# A helical minibinder against a DUF1987 domain-containing protein

The site on this DUF1987 domain-containing protein posed a problem of mixed chemistry. Its largely helical surface set many carboxylates beside a lysine, several serines and a few hydrophobic side chains, and covering charged groups carries the cost of stripping away their water.

Target sequence: MQKLELAKTVDTPQVSFDPTNGQFHVEGESYPENALDFYGPVFESLNQYIEMTNGPITAHFKLSYFNSSSSKCLLDIFDILEAFHSVGGKVTVNWYYQVEDEDIKESGEDFADDLSLNFSLVSFE

Starting binder sequence: RRRRRRRRRMTRRFIRNLLILYLLFISSLASRFAEALRSGKQSRAAVISYYGMRLPRFFGYLGRLIARFRRKIRRQ

Co-folded model of the target and the binder:
């Protein structure tokens, strides 16, 4: 399996997924013109790794802004991760928020409320 | 006066964003059903089971967004 590497652009976050250690990163701002086109490869990489490797996933979300179409794609990512967890998969999600960013913190809480996987809110300065 | 106009703009934007989320969710559900029918499999039960877990999470998330927005408007 190849690494997923999506470089940050003006309207899309940096995304990486390393299949050798299960590290998944999403960082920056997300308001792509077509969210499904941007996030489609992300869904595919996660699903392929789960199917072929069945290894642990540690996900890091460090977003400063995301629009509604991106939030739908985030829900889809969390659905993939939760389904993996429900069948015994080892999943950890770290949701990073700046201490003063109440909106990002509360968004993480909203996502976490219906998930049984290990979801941690991590403040930073 | 000026508070009332600001609340209207915020509320309009919020409702638009909720509608976008809802339509995206419905669209993905419709596409999944159409795909199941096209494949010729009797997979209606499988699609219903798959989205049965997603429906409560999606509408729970929408409910939390609405509750948070109502608190924000009250503070305006």

All structures were modeled, so every effect on binding described here is a prediction, not a measurement. Each candidate was made from the running best, initially the starting binder, and compared with it. Mutated residues are always the binder's, and the residues they touch are the target's.

## The acidic face and its margins

Candidate 1 had lysine in place of Arg57, histidine in place of Tyr61 and tyrosine in place of Arg64, all on helix 2. Arg57 had paired with target Asp79 and Arg64 with Asp113 and Asp114, while Tyr61 had covered Leu75, Asp110 and Phe111. Predicted binding was far weaker. No reliable complex emerged, perhaps because charge pairing and aromatic packing were disturbed together.

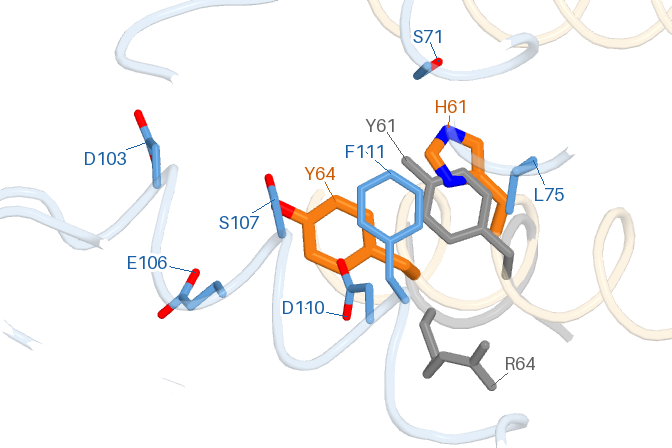
Tyrosine in place of Arg64 and histidine in place of Tyr61, overlaid on the earlier pose near target Leu75, Asp110 and Phe111, with old side chains gray, new ones orange and target residues blue. Here and below, any dashes link polar atoms that lie close in one sampled model; the text follows the consensus of the predictions, so the two can differ.

Candidate 2 put glutamate in place of Leu21, tryptophan in place of Leu24, asparagine in place of Arg54 and glutamine in place of Arg68. Both leucines had touched target Lys72; Arg54 had paired with Asp76 and Asp79, and Arg68 with Glu106 and Asp110. A large predicted loss followed. The binder's placement became uncertain, plausibly through poorer charge complementarity.

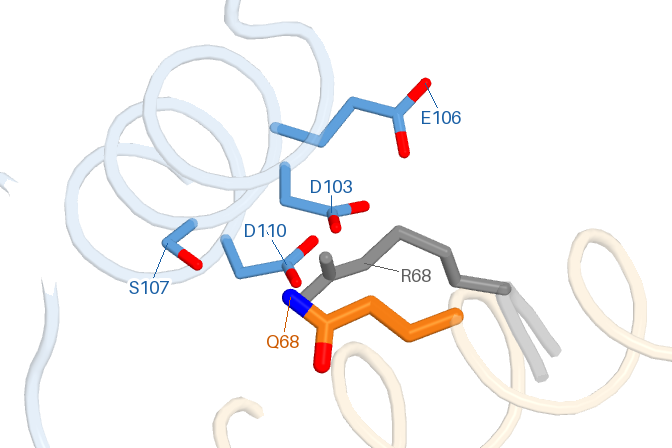
Glutamine in place of Arg68, overlaid on the earlier pose near target Glu106 and Asp110.

## Around target Lys72 and Leu75

Candidate 3 carried aspartate in place of Asn17, which had grazed target Ser68, tyrosine in place of Phe25, which had rested against Lys72, and alanine in place of the noncontacting Gly52. The predicted effect was negative. Asp17 made a backbone hydrogen bond with Ser68, and Tyr25 reached Leu75 and hydrogen-bonded to Asp79. However, binder Ile20 and Leu21 left Ser68 and binder Arg68 lost its Glu106 salt bridge, which may have outweighed the additions.

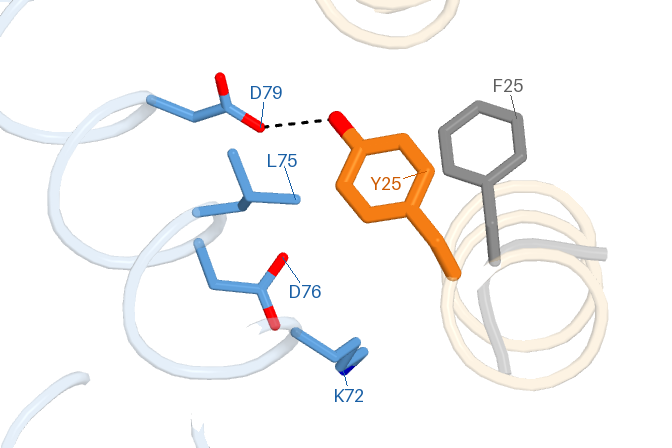
Tyrosine in place of Phe25, with target Lys72, Leu75 and Asp79.

Candidate 4 had valine in place of Leu21, which had contacted target Ser68 and Lys72, and tyrosine in place of Phe58, which had lain against Leu75. The pair was predicted to impair binding severely. No dependable pose remained; valine's shorter reach or a hydroxyl beside the hydrophobic Leu75 could have been responsible.

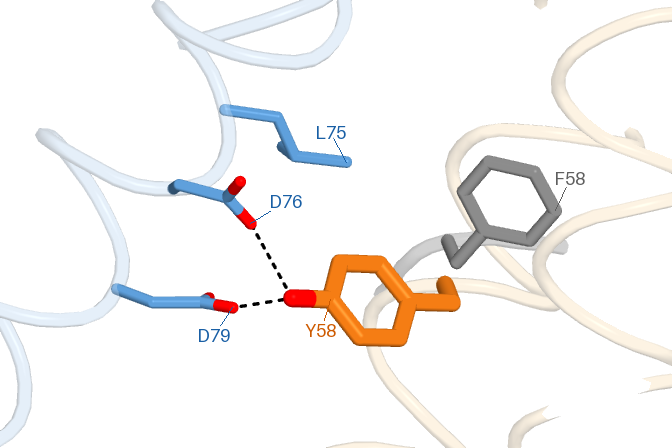
Tyrosine in place of Phe58, with target Leu75, Asp76 and Asp79.

Candidate 5 put tyrosine in place of Leu21, tryptophan in place of Phe25 and tyrosine in place of Phe58, enlarging residues that had covered target Lys72 and Leu75. The predicted loss was large. Although Tyr58 hydrogen-bonded to Asp76, the binder shifted, and its Leu24 left Ser69 and Lys72. The added bulk may not have fitted the original arrangement.

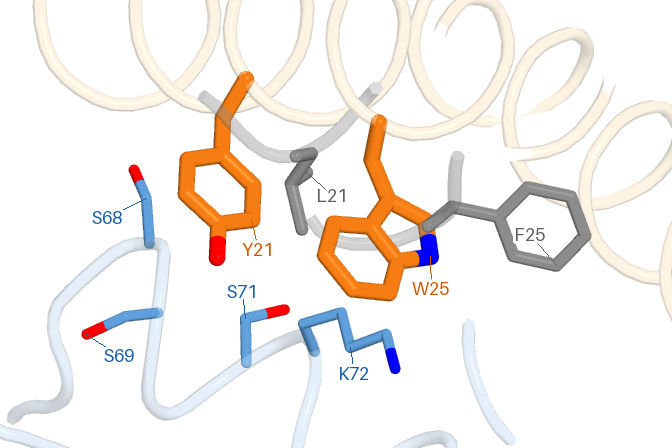
Tyrosine in place of Leu21 and tryptophan in place of Phe25, with target Ser68, Ser69 and Lys72.

Candidate 6 combined phenylalanine in place of Leu21, isoleucine in place of Arg54 and tyrosine in place of Arg64. The leucine had touched target Ser68 and Lys72, and the arginines had engaged separate aspartate clusters. Predicted binding was much weaker. The complex was poorly defined, possibly because uncharged replacements could not sustain those salt bridges.

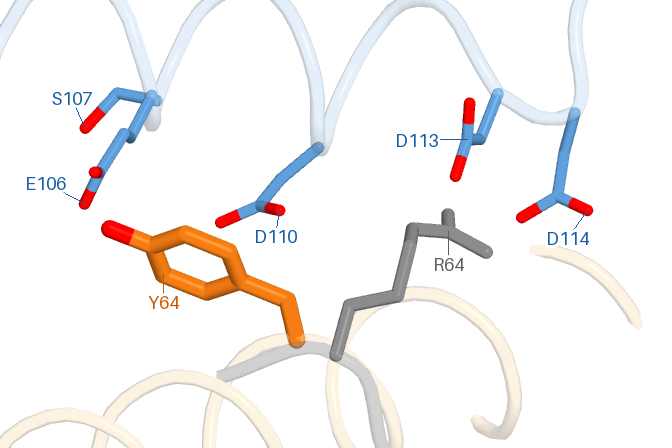
Tyrosine in place of Arg64, overlaid on the earlier pose near target Asp110, Asp113 and Asp114.

Candidate 7 had aspartate in place of Leu21 and valine in place of Phe25, both former neighbors of target Lys72. These mutations were predicted to weaken binding greatly. No clear pose emerged, suggesting that short side chains could not replace the packing along the lysine's hydrocarbon stem.

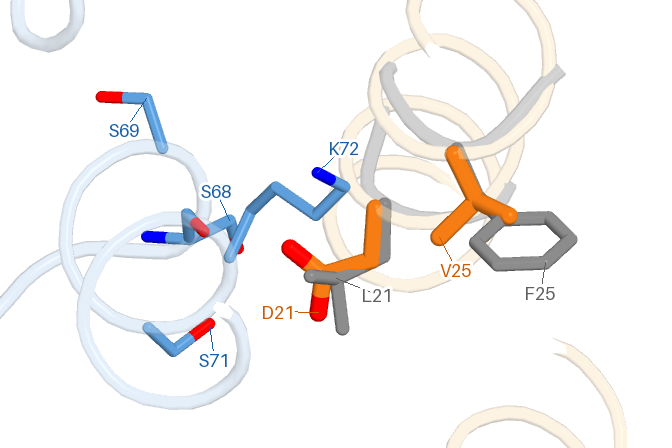
Aspartate in place of Leu21 and valine in place of Phe25, overlaid on the earlier pose near target Ser68 and Lys72.

Candidate 8 carried lysine in place of Ser28, tyrosine in place of Phe58 and histidine in place of Tyr61. The serine had brushed target Lys72, and both rings had contacted Leu75. The predicted effect was strongly negative. The new rings retained Leu75, but Lys28 found no steady partner, and the binder moved, losing helix 1 contacts. Repulsion from Lys72 may have contributed.

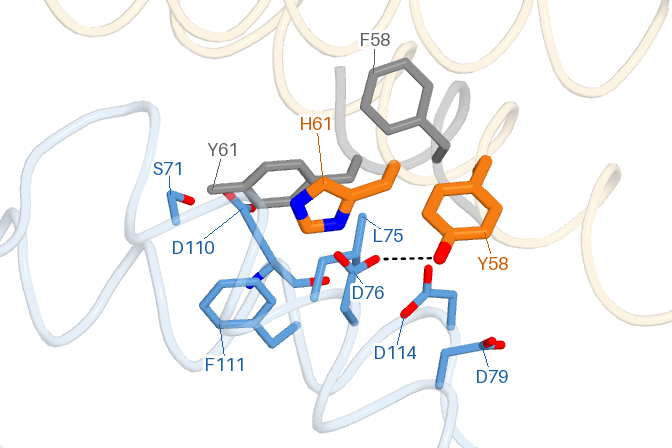
Histidine in place of Tyr61 and tyrosine in place of Phe58, with target Leu75, Asp110 and Phe111.

Candidate 9 carried aspartate in place of Ser28, at the edge of target Lys72, and alanine in place of the noncontacting Gly52. The pair was predicted to strengthen binding, and this became the running best. Asp28 formed a salt bridge with Lys72, despite lying near the like-charged Asp76. That bridge was the likelier cause, although neither mutation was tested alone.

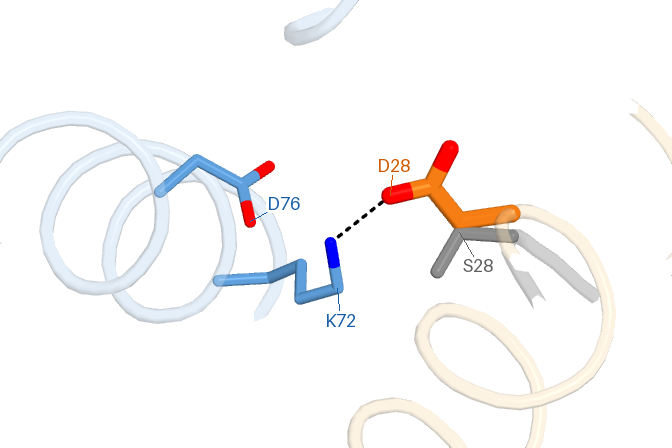
Aspartate in place of Ser28, with target Lys72 and Asp76.

## Target Asp76, Asp79 and the periphery

Candidate 10 had threonine in place of Asn17, lysine in place of Arg54, asparagine in place of Tyr61 and lysine in place of the noncontacting Arg75. Asn17 had skimmed target Ser68, Arg54 had bridged Asp76 and Asp79, and Tyr61 had covered Leu75 and Phe111. The result was a large predicted loss. The binder could not be placed reliably, perhaps for want of the aromatic ring or arginine's broad guanidinium group.

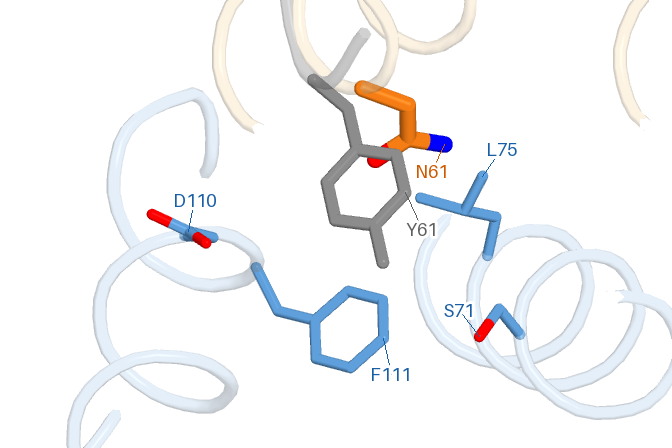
Asparagine in place of Tyr61, overlaid on the earlier pose near target Leu75, Asp110 and Phe111.

Candidate 11 put tyrosine in place of Phe25, beside target Lys72, with threonine in place of Ile48 and histidine in place of Phe69, both outside the interface. Predicted binding was essentially unchanged. Tyr25 simply kept the Lys72 contact, and a new salt bridge from the binder's own Lys72 to target Asp103 brought no evident benefit. The mutations were not retained.

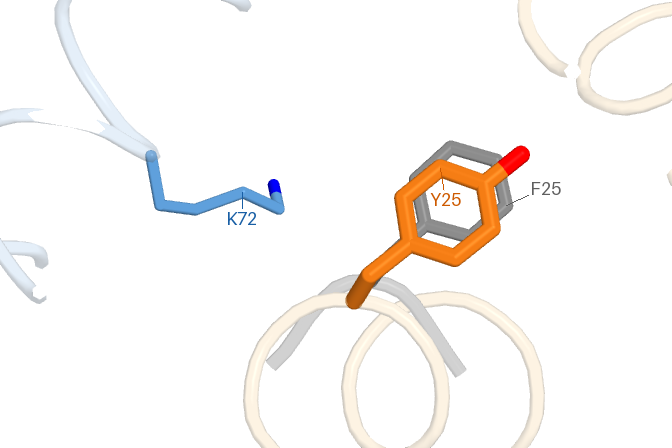
Tyrosine in place of Phe25, with target Lys72.

Candidate 12 had threonine in place of Ser27 and alanine in place of Ser31, helix 1 positions without lasting target contacts. The predicted effect was neutral, and the running best stood. Neither replacement engaged the target, which probably explained the indifference.

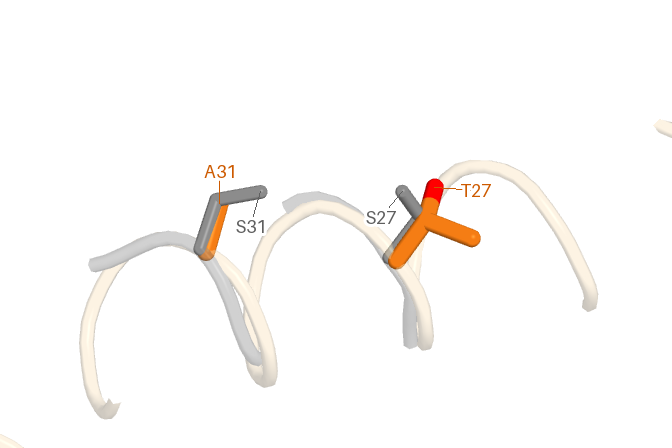
Threonine in place of Ser27 and alanine in place of Ser31, with no target residue near enough to draw.

Candidate 13 combined tyrosine in place of Phe25, glutamine in place of Arg54 and tryptophan in place of Arg68. Phe25 had touched target Lys72, while the arginines had paired with Asp76, Asp79, Glu106 and Asp110. The combination was predicted to impair binding sharply. No trustworthy pose resulted, more likely because of the missing arginines, since Tyr25 had been tolerated in candidate 11.

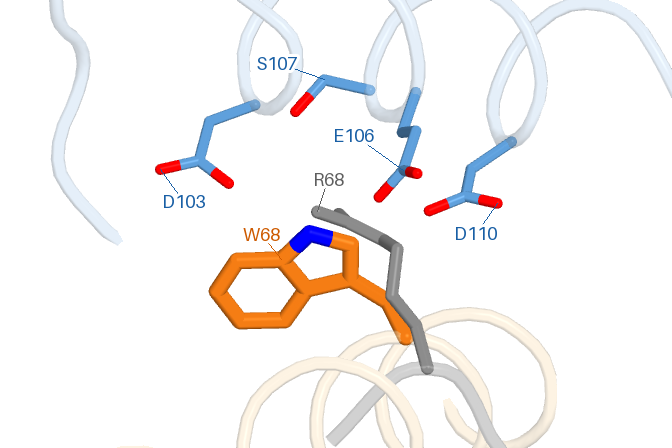
Tryptophan in place of Arg68, overlaid on the earlier pose near target Glu106 and Asp110.

Candidate 14 combined serine in place of Arg2, arginine in place of Leu23, tyrosine in place of Phe25 and alanine in place of Met53. Only Phe25 had steadily touched the target, at Lys72. A predicted gain made this the running best. Tyr25 added Leu75 packing and a hydrogen bond to Asp79, while binder Arg32 took over the Asp76 salt bridge from Arg54. The hydroxyl may have helped, but earlier Tyr25 candidates had shown no gain, so the accompanying mutations probably mattered.

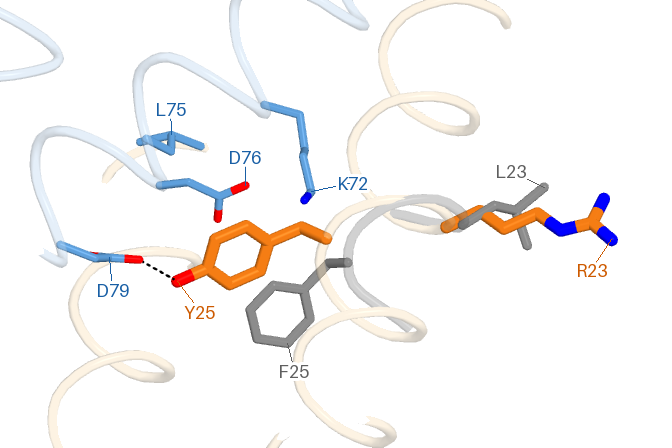
Tyrosine in place of Phe25 and arginine in place of Leu23, with target Lys72, Leu75 and Asp79.

Candidate 15 had phenylalanine in place of Tyr50, asparagine in place of Arg54, and lysine in place of both Arg57 and Arg68. Tyr50 had rested on target Ala83; Arg54 and Arg57 had paired with Asp79, and Arg68 with Asp110. Predicted binding was far weaker. The pose was unresolved, possibly because asparagine removed a charge and lysine offered fewer hydrogen bonds than arginine.

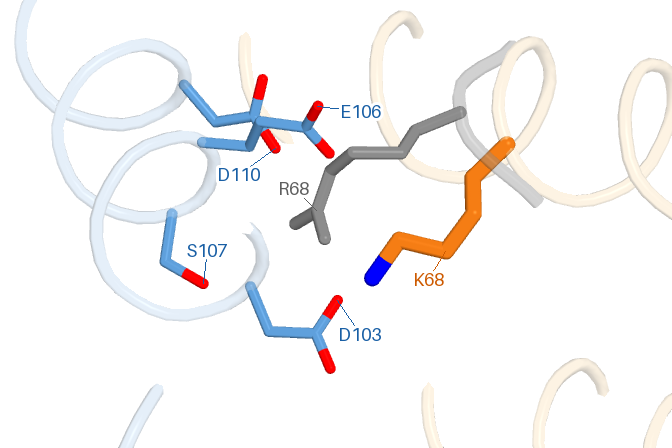
Lysine in place of Arg68, overlaid on the earlier pose near target Glu106 and Asp110.

Candidate 16 put glutamate in place of Tyr25, tyrosine in place of Arg32, leucine in place of Arg54 and methionine in place of Arg57. Arg32 had paired with target Asp76, and the others had all engaged Asp79. The predicted effect was strongly negative. No convincing complex formed, plausibly because these aspartates lost their partners and faced another carboxylate.

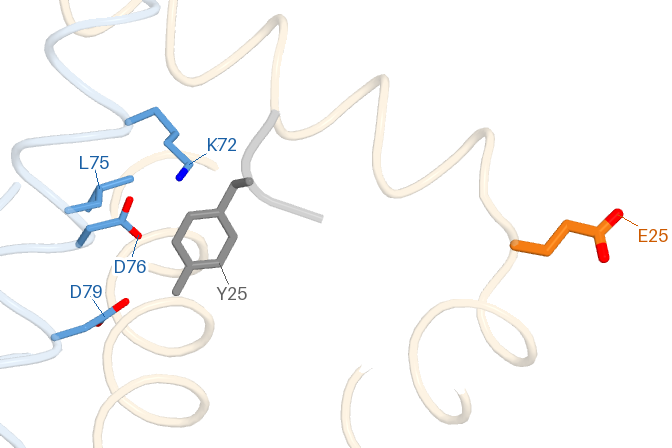
Glutamate in place of Tyr25, overlaid on the earlier pose near target Lys72, Asp76 and Asp79.

Candidate 17 carried leucine in place of both Arg6 and Ile20, and glutamine in place of Arg32. Arg6 had lacked a steady partner, Ile20 had grazed target Ser68, and Arg32 had paired with Asp76. The mutations were predicted to improve binding and were kept. Leu20 and Gln32 touched the target only lightly, while binder Arg54 regained Asp76. Relief of competition between the arginines was possible, but the contacts did not clearly explain the gain.

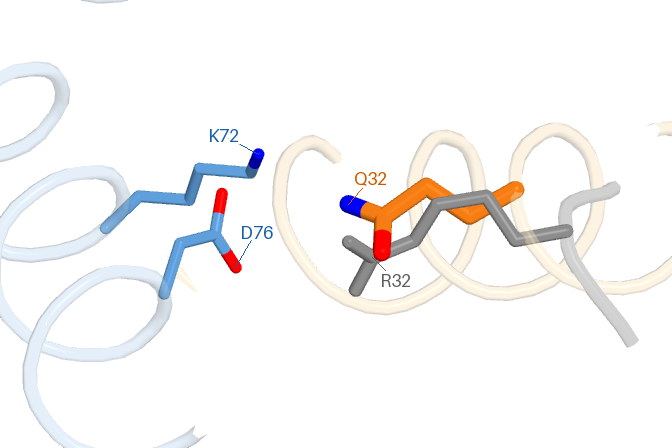
Glutamine in place of Arg32, with target Lys72 and Asp76.

## The whole interface

Candidate 17 was the best overall, with predicted binding far stronger than at the start. It had accumulated Ser2, Leu6, Leu20, Arg23, Tyr25, Asp28, Gln32, Ala52 and Ala53.

Final binder sequence: RSRRRLRRRMTRRFIRNLLLLYRLYISDLASQFAEALRSGKQSRAAVISYYAARLPRFFGYLGRLIARFRRKIRRQ

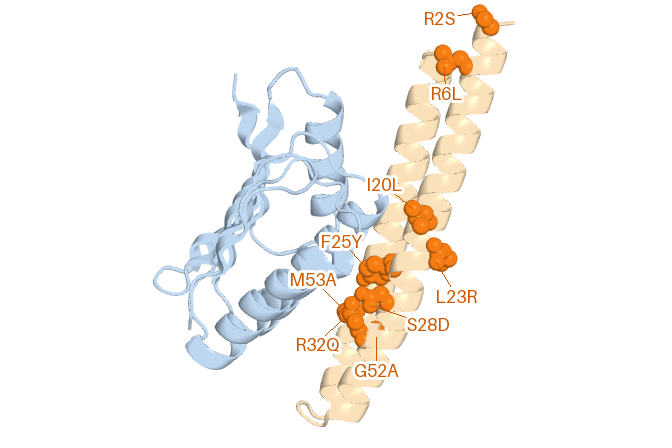
The final complex, with the target pale blue, the binder pale orange and side chains that differ from the start as orange spheres.

The predictions favored arginines at binder positions 54, 57, 64 and 68, facing the target's carboxylates, with Phe58 and Tyr61 covering target Leu75 and Tyr50 resting on Ala83. On helix 1, they favored leucines at 21 and 24 near target Lys72 and Ser69, an aromatic ring at 25, where tyrosine could also reach Asp79, and aspartate at 28 to pair with Lys72.

They disfavored combinations that replaced those helix 2 arginines, even with lysine, resized Leu21, added a hydroxyl to Phe58 or shrank Tyr61, although no such mutation was tested alone. Overall, the predictions favored preserving this charged and aromatic core and adjusting its edges.